The target is the DUF7793 domain-containing protein from a Flavobacteriales bacterium, possibly just one domain of it.

Target sequence: MTKITLNKATCHLLEEGVILVTYKNNVEIDINEVIEIRNTTHQLANGKAFVAIYDAGEDTLITKEAREISAKDGNITNRKAMAIIVKHLGQRIIANFFINLNKKIHPMKAFTNREDAVKWAKQFLDK

Starting minibinder: SKVKEEIVKLIDELMKPGKSREEIEKLMNEIRDKTKGEGLTADQYRSLVYSVLDGKDFQKFIKKVEKVEDPDNLDDVFDAFAEFLEDYHNQ

Backbone model:
């Protein structure tokens, strides 16, 4: 089992091909954090295809610059799908923003619980 | 879309200081008209607001939206934004 704790998030290889990213509460995510998380998920995937599950923290903020760089970054990763766990209205709006920006890269979808998110995402590993 | 870009510009203009109550009301009415005329949902309007606001201001706006009668009703969301805007400028 591999879990890497970063300053503002944890990245956890739950099983082969399934990576959970959990943001800490009350943090602001900027460009450096986006790049750091991307590099860490790539490291955990070890060159293999993977799906990512993102679990937002309470009151997690994302700068406008981080939103923009996240939108541009889908075309050099082995990520086959992204599920986003949302627990309230604010998180849902943020998730829908990213889904609409990145829909053409690979499947992306919001969920209200981890079990459904993982089940949905894993179906794209067989492709 | 061009209309979505115009709405974003109007939202951005509302965030700038120095407007009279009448100027703010005029800009809000333009936003209402363009949003309804383009057939945008409340979800789509909130996403346009998110594209303009930094994270802390967006949280404050969403707190207002969570208290309205129907967060999927555009008029309720417009009222929440107007209330947020009043707080924002009267800090």
């Amino acid at each position: 089992m591999t879990k890497i704790t970063l300053n503002k998030a944890t990245c956890h290889l739950l099983e082969e091909g399934v990576i959970l990213v959990t943001y800490k509460n009350n943090v602001e995510i900027d460009i450096n954090e986006v790049i750091e998380i991307r590099n860490t998920t790539h490291q955990l995937a070890n060159g293999k295809a993977f799906v990512a599950i993102y679990d937002a923290g309470e009151d997690t903020l994302i700068t406008k610059e981080a939103r923009e760089i996240s939108a541009k970054d889908g075309n050099i990763t082995n990520r086959k799908a992204m599920a986003i766990i949302v627990k309230h209205l604010g998180q849902r709006i943020i998730a829908n923003f990213f889904i609409n920006l990145n829909k053409k890269i690979h499947p992306m979808k919001a969920f209200t619980n981890r079990e459904d998110a993982v089940k949905w995402a894993k179906q794209f590993l067989d492709k | 879309s061009k209309v979505k870009e115009e709405i974003v510009k109007l939202i951005d203009e509302l965030m700038k200081p120095g407007k009279s109550r009448e100027e703010i009301e005029k800009l809000m009415n333009e936003i209402r008209d363009k949003t309804k005329g383009e057939g945008l949902t409340a979800d789509q309007y909130r996403s346009l607001v998110y594209s303009v606001l930094d994270g802390k201001d967006f949280q404050k706006f969403i707190k207002k939206v969570e208290k309205v009668e129907d967060p999927d009703n555009l008029d309720d969301v417009f009222d929440a934004f107007a209330e947020f805007l009043e707080d924002y400028h009267n800090q």

All structures here are modeled, so read every effect on binding as a prediction rather than a measurement.

The first round tries S51D/V65K on the starting binder, and computed binding drops sharply. Binder Ser51 only grazes target Lys64, Arg67 and Phe97, while Val65, in helix 4, rests against target Leu89. The variant has no reliable bound arrangement. Burying a charge beside either hydrophobic target residue could be costly, but the two swaps cannot be judged separately.

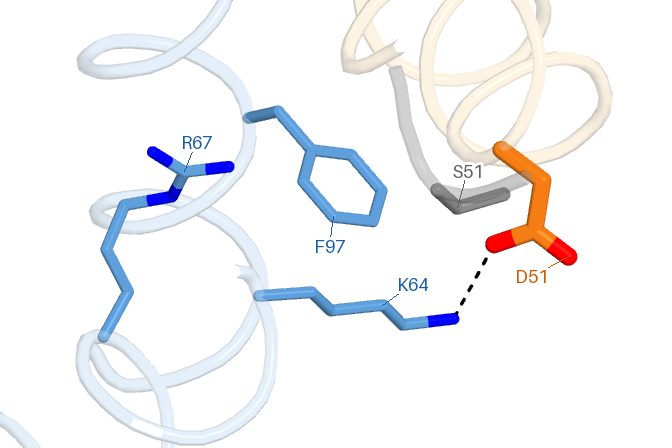
S51D beside target Lys64, Arg67 and Phe97, with the old side chain in gray, the new one in orange and target residues in blue. Here and below, any dashes link polar atoms that lie close in one sampled model; the text follows the consensus of the predictions, so the two can differ.

Q59R leaves computed binding about level. In helix 4, the binder's arginine leans on target Leu61 just as glutamine does, and forms no salt bridge with nearby target Asp59. Binder Val52 gains a backbone hydrogen bond to target Lys64, while binder Glu66 loses touch with target Leu89. The starting design stays.

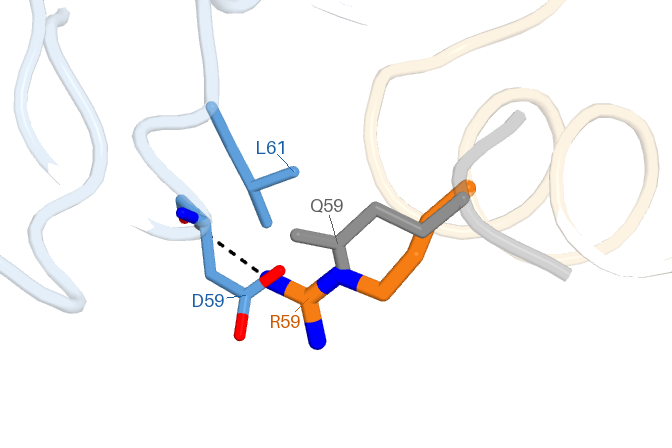
Q59R near target Asp59 and Leu61.

With Q59L/P71L, the binder is less likely to bind, by the model. Before the swaps, its Gln59 lies against target Leu61 and its loop residue Pro71 brushes target Leu89. Leucine might seem a natural partner for both, yet the variant cannot be placed with confidence. Losing the proline may loosen the loop, though either swap could be responsible.

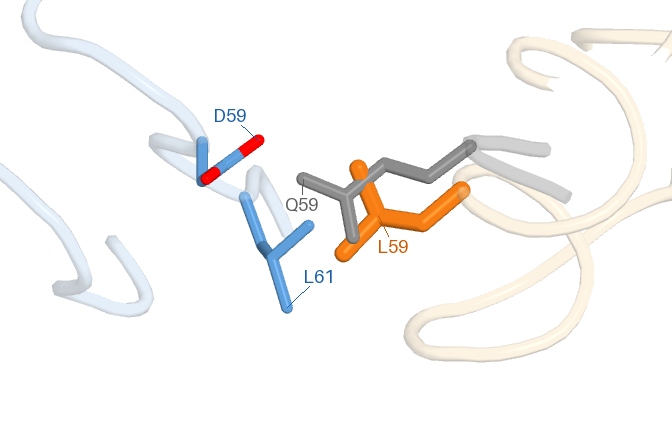
Q59L near target Asp59 and Leu61, with the variant laid onto the earlier design's pose.

S47F is expected to reduce affinity. Ser47, in binder helix 3, makes only glancing contact with target Ile93 and Phe97, and phenylalanine leaves the pose uncertain. The surroundings are hydrophobic, but the ring may need more room than they offer.

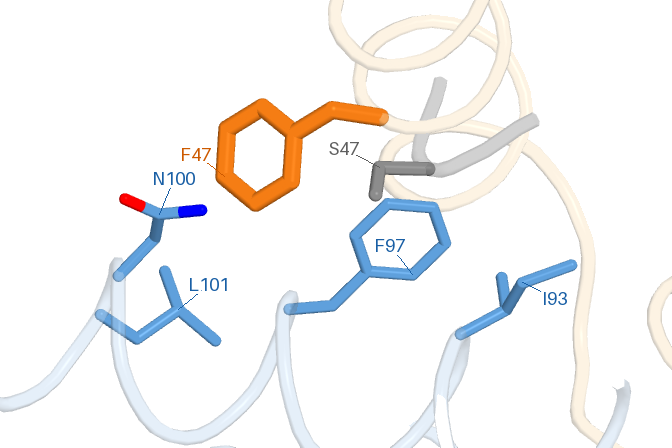
S47F among target Ile93, Phe97, Asn100 and Leu101.

One helical turn along, S51F also sends computed binding down. The binder's small serine sits at the edge of target Lys64, Arg67 and Phe97, and with the ring no dependable complex emerges. Crowding is a plausible cause.

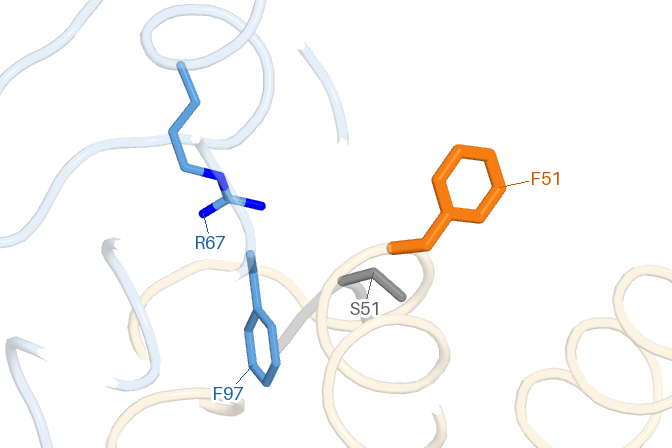
S51F beside target Arg67 and Phe97.

L53N makes little difference to predicted affinity. This binder loop residue hydrogen-bonds to target Arg67 through its backbone, which asparagine does as well as leucine. Elsewhere, binder Asp43 gains contact with target Ile93, while binder Ile62 and Glu66 lose theirs with target Ile93 and Leu89, respectively. The swap is not kept.

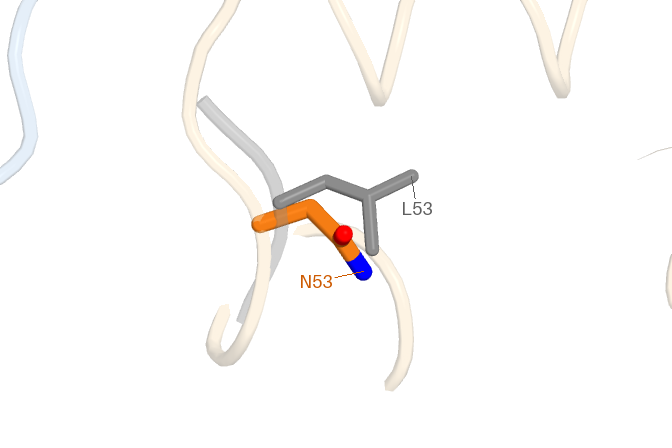
L53N, with no target residue close enough to be drawn.

The next round pairs Q59K/D72E, and computed binding goes up. Binder Lys59 trades glutamine's contact with target Leu61 for a salt bridge to target Asp59. In a binder loop, Asp72 has no lasting partner, whereas the longer Glu72 reaches target Arg92 for another salt bridge. As with Q59R, the binder gains the Val52 backbone bond and loses the Glu66 contact. Matching charges probably helps, though neither swap can claim the credit alone. This becomes the best design so far.

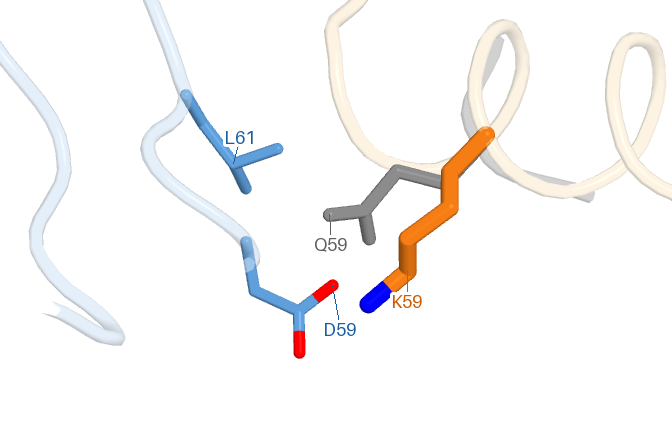
Q59K near target Asp59 and Leu61.

S47V is expected to enhance affinity greatly. Where the binder's serine only skims target Ile93, Asn96 and Phe97, valine settles against Phe97, and binder Ile62 picks up contact with target Leu89. Set beside S47F, this suggests a small hydrophobic space that valine fills and phenylalanine overfills. Val47 is carried forward.

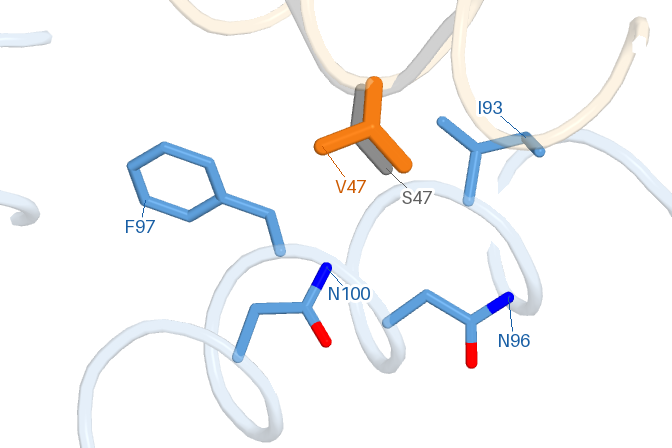
S47V among target Ile93, Asn96, Phe97 and Asn100.

L53W makes the design less likely to bind, by the model. The binder's backbone bond to target Arg67 survives, so the contacts do not explain the decline. Leu53 stays.

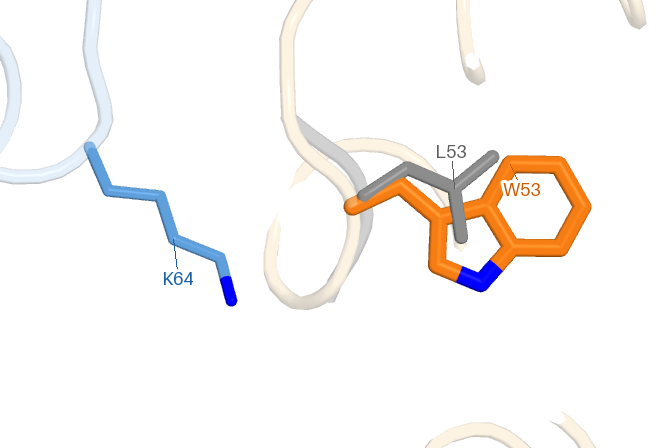
L53W near target Lys64.

Computed binding falls steeply with V47F. The snug contact between binder Val47 and target Phe97 gives way to an uncertain pose. Phenylalanine has now fared worse than both serine and valine here, which supports the idea of a size limit.

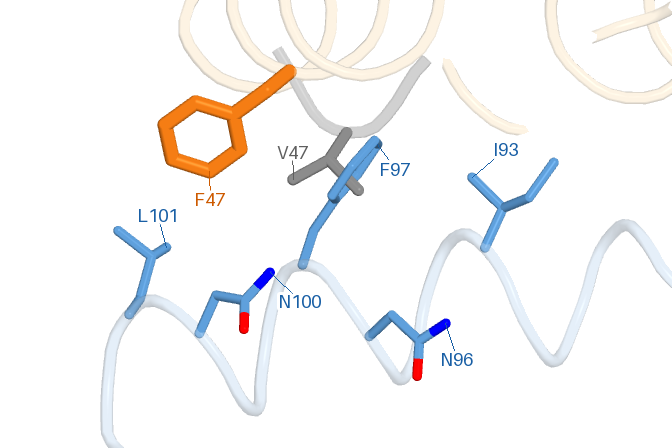
V47F among target Ile93, Asn96, Phe97, Asn100 and Leu101.

D43K is expected to reduce affinity severely. In the best design so far, Asp43 of helix 3 forms a salt bridge with target Arg92 and touches target Ile93. With lysine, the model finds no convincing placement, probably because an attraction to the arginine has become a repulsion.

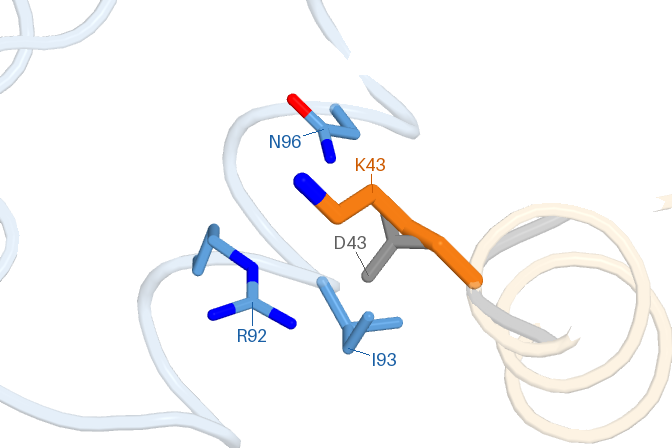
D43K near target Arg92, Ile93 and Asn96, with the variant laid onto the earlier design's pose.

Y50F lowers computed binding. Tyr50, in binder helix 3, lies against target Arg67, Ile94 and Phe97, and hydrogen-bonds to Arg67 through both backbone and side chain. Phenylalanine keeps the packing and the backbone bond but lacks the hydroxyl. That lost bond appears to outweigh a new contact between binder Val47 and target Ile93.

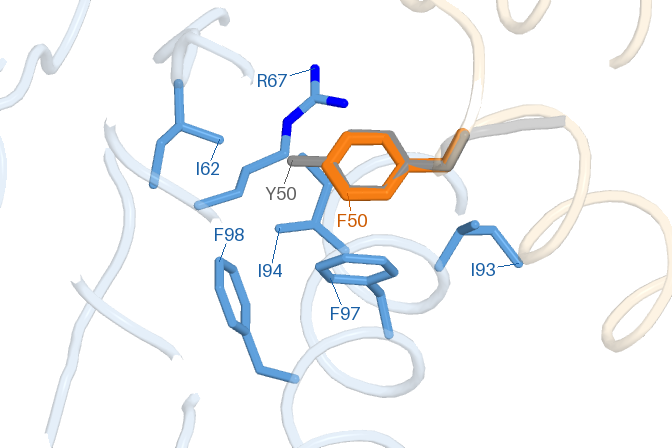
Y50F among target Ile62, Arg67, Ile93, Ile94, Phe97 and Phe98.

After K56T/F58L, the design is far less likely to bind, by the model. Both positions are in binder helix 4, where Lys56 rests on target Leu61 and Phe58 covers target Ile93 and Ile94. The variant has no trustworthy pose. Smaller side chains may leave these hydrophobic surfaces poorly covered, but the round cannot show which swap matters more.

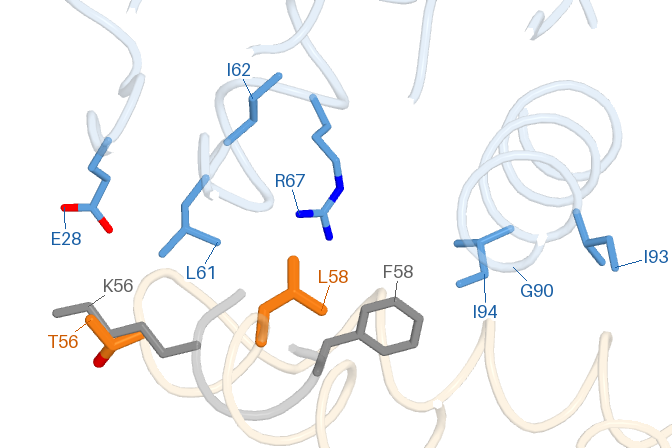
K56T/F58L with target Glu28, Leu61, Ile62, Arg67, Gly90, Ile93 and Ile94.

R46M raises computed binding. Arg46, in binder helix 3, touches target Ile93 but brings its positive charge close to target Arg92. Methionine keeps the Ile93 contact and adds target Leu89, so the gain plausibly reflects less repulsion and more hydrophobic packing. It comes even though binder Glu72 loses its salt bridge to Arg92, suggesting that this bridge is dispensable. Met46 joins the best design so far.

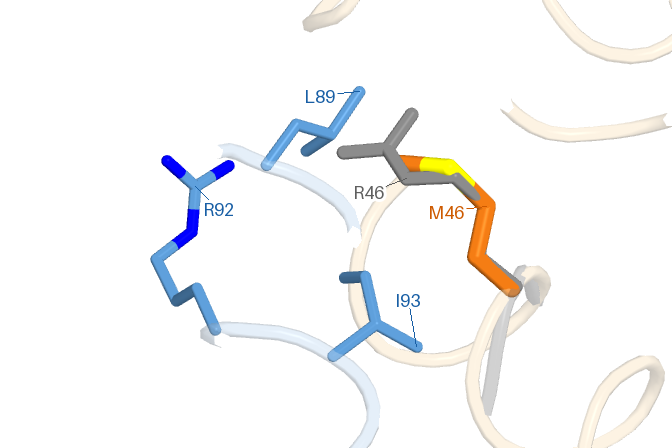
R46M beside target Leu89, Arg92 and Ile93.

D54W brings a large drop in computed binding. Asp54, in a binder loop, only brushes target Lys64 and Arg67, and tryptophan finds no steady partner. The neighbors suffer too: binder Tyr50 loses its side-chain bond to Arg67, and binder Val52 and Leu53 lose their backbone bonds to Lys64 and Arg67, respectively. A residue with little direct contact may still help hold a hydrogen-bonding stretch in place.

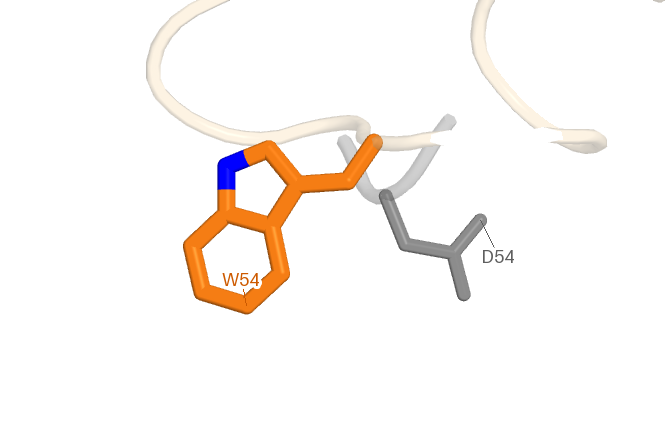
D54W, with the old binder laid onto the new pose and no target residue close enough to be drawn.

Y50L is expected to reduce affinity. The binder's leucine keeps tyrosine's packing partners and backbone bond, and even adds target Ile93, but it cannot make the side-chain bond to target Arg67. Binder Ser51 and Phe58 lose contact with target Phe97 and Ile94, respectively. Binder Asp54 gains a hydrogen bond to the backbone of target Lys64 but comes close to the like charges of target Glu28 and Glu65. Together with Y50F, this points to the value of the hydroxyl, and Tyr50 stays.

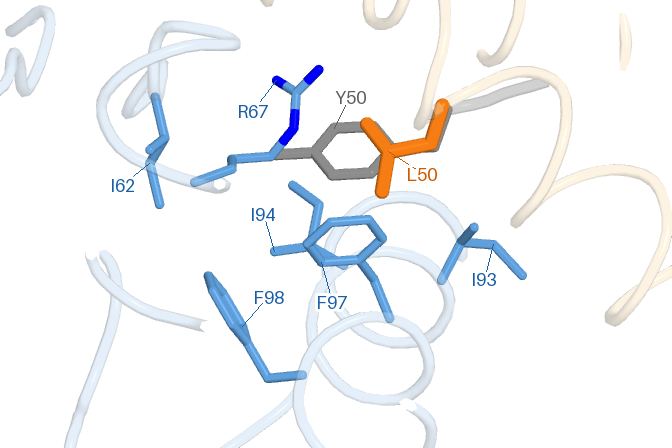
Y50L among target Ile62, Arg67, Ile93, Ile94, Phe97 and Phe98.

The best design overall carries R46M/S47V/Q59K/D72E. It has a confidently modeled interface and is far more likely to bind than the start, by the model.

Final minibinder: SKVKEEIVKLIDELMKPGKSREEIEKLMNEIRDKTKGEGLTADQYMVLVYSVLDGKDFKKFIKKVEKVEDPENLDDVFDAFAEFLEDYHNQ

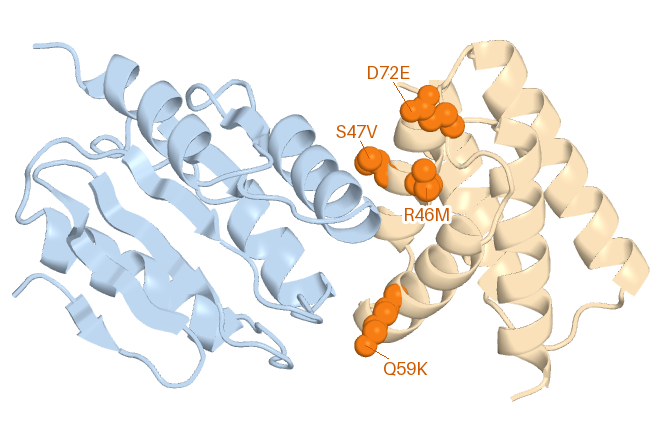
The whole final complex, with the target in pale blue, the binder in pale orange and side chains that differ from the start as orange spheres.

The predictions favor a binder that covers the target's hydrophobic Leu89, Ile93, Ile94 and Phe97 with well-fitted side chains. On the binder, that means methionine at 46, compact valine at 47 and tyrosine at 50, whose hydroxyl also bonds to target Arg67. Binder Phe58, Ile62 and Val65 complete the cover and Lys56 rests on target Leu61, though none of these is tested alone.

Around that patch, the model prefers complementary charges: binder Asp43 facing target Arg92 and, less certainly, binder Lys59 facing target Asp59. It also favors a small serine at binder position 51 and an undisturbed stretch from 52 to 54, where the backbone bonds to target Lys64 and Arg67. The changes it argues against are bulky aromatics at binder positions 47, 51, 53 and 54, loss of the Tyr50 hydroxyl, and positive charge next to target Arg92.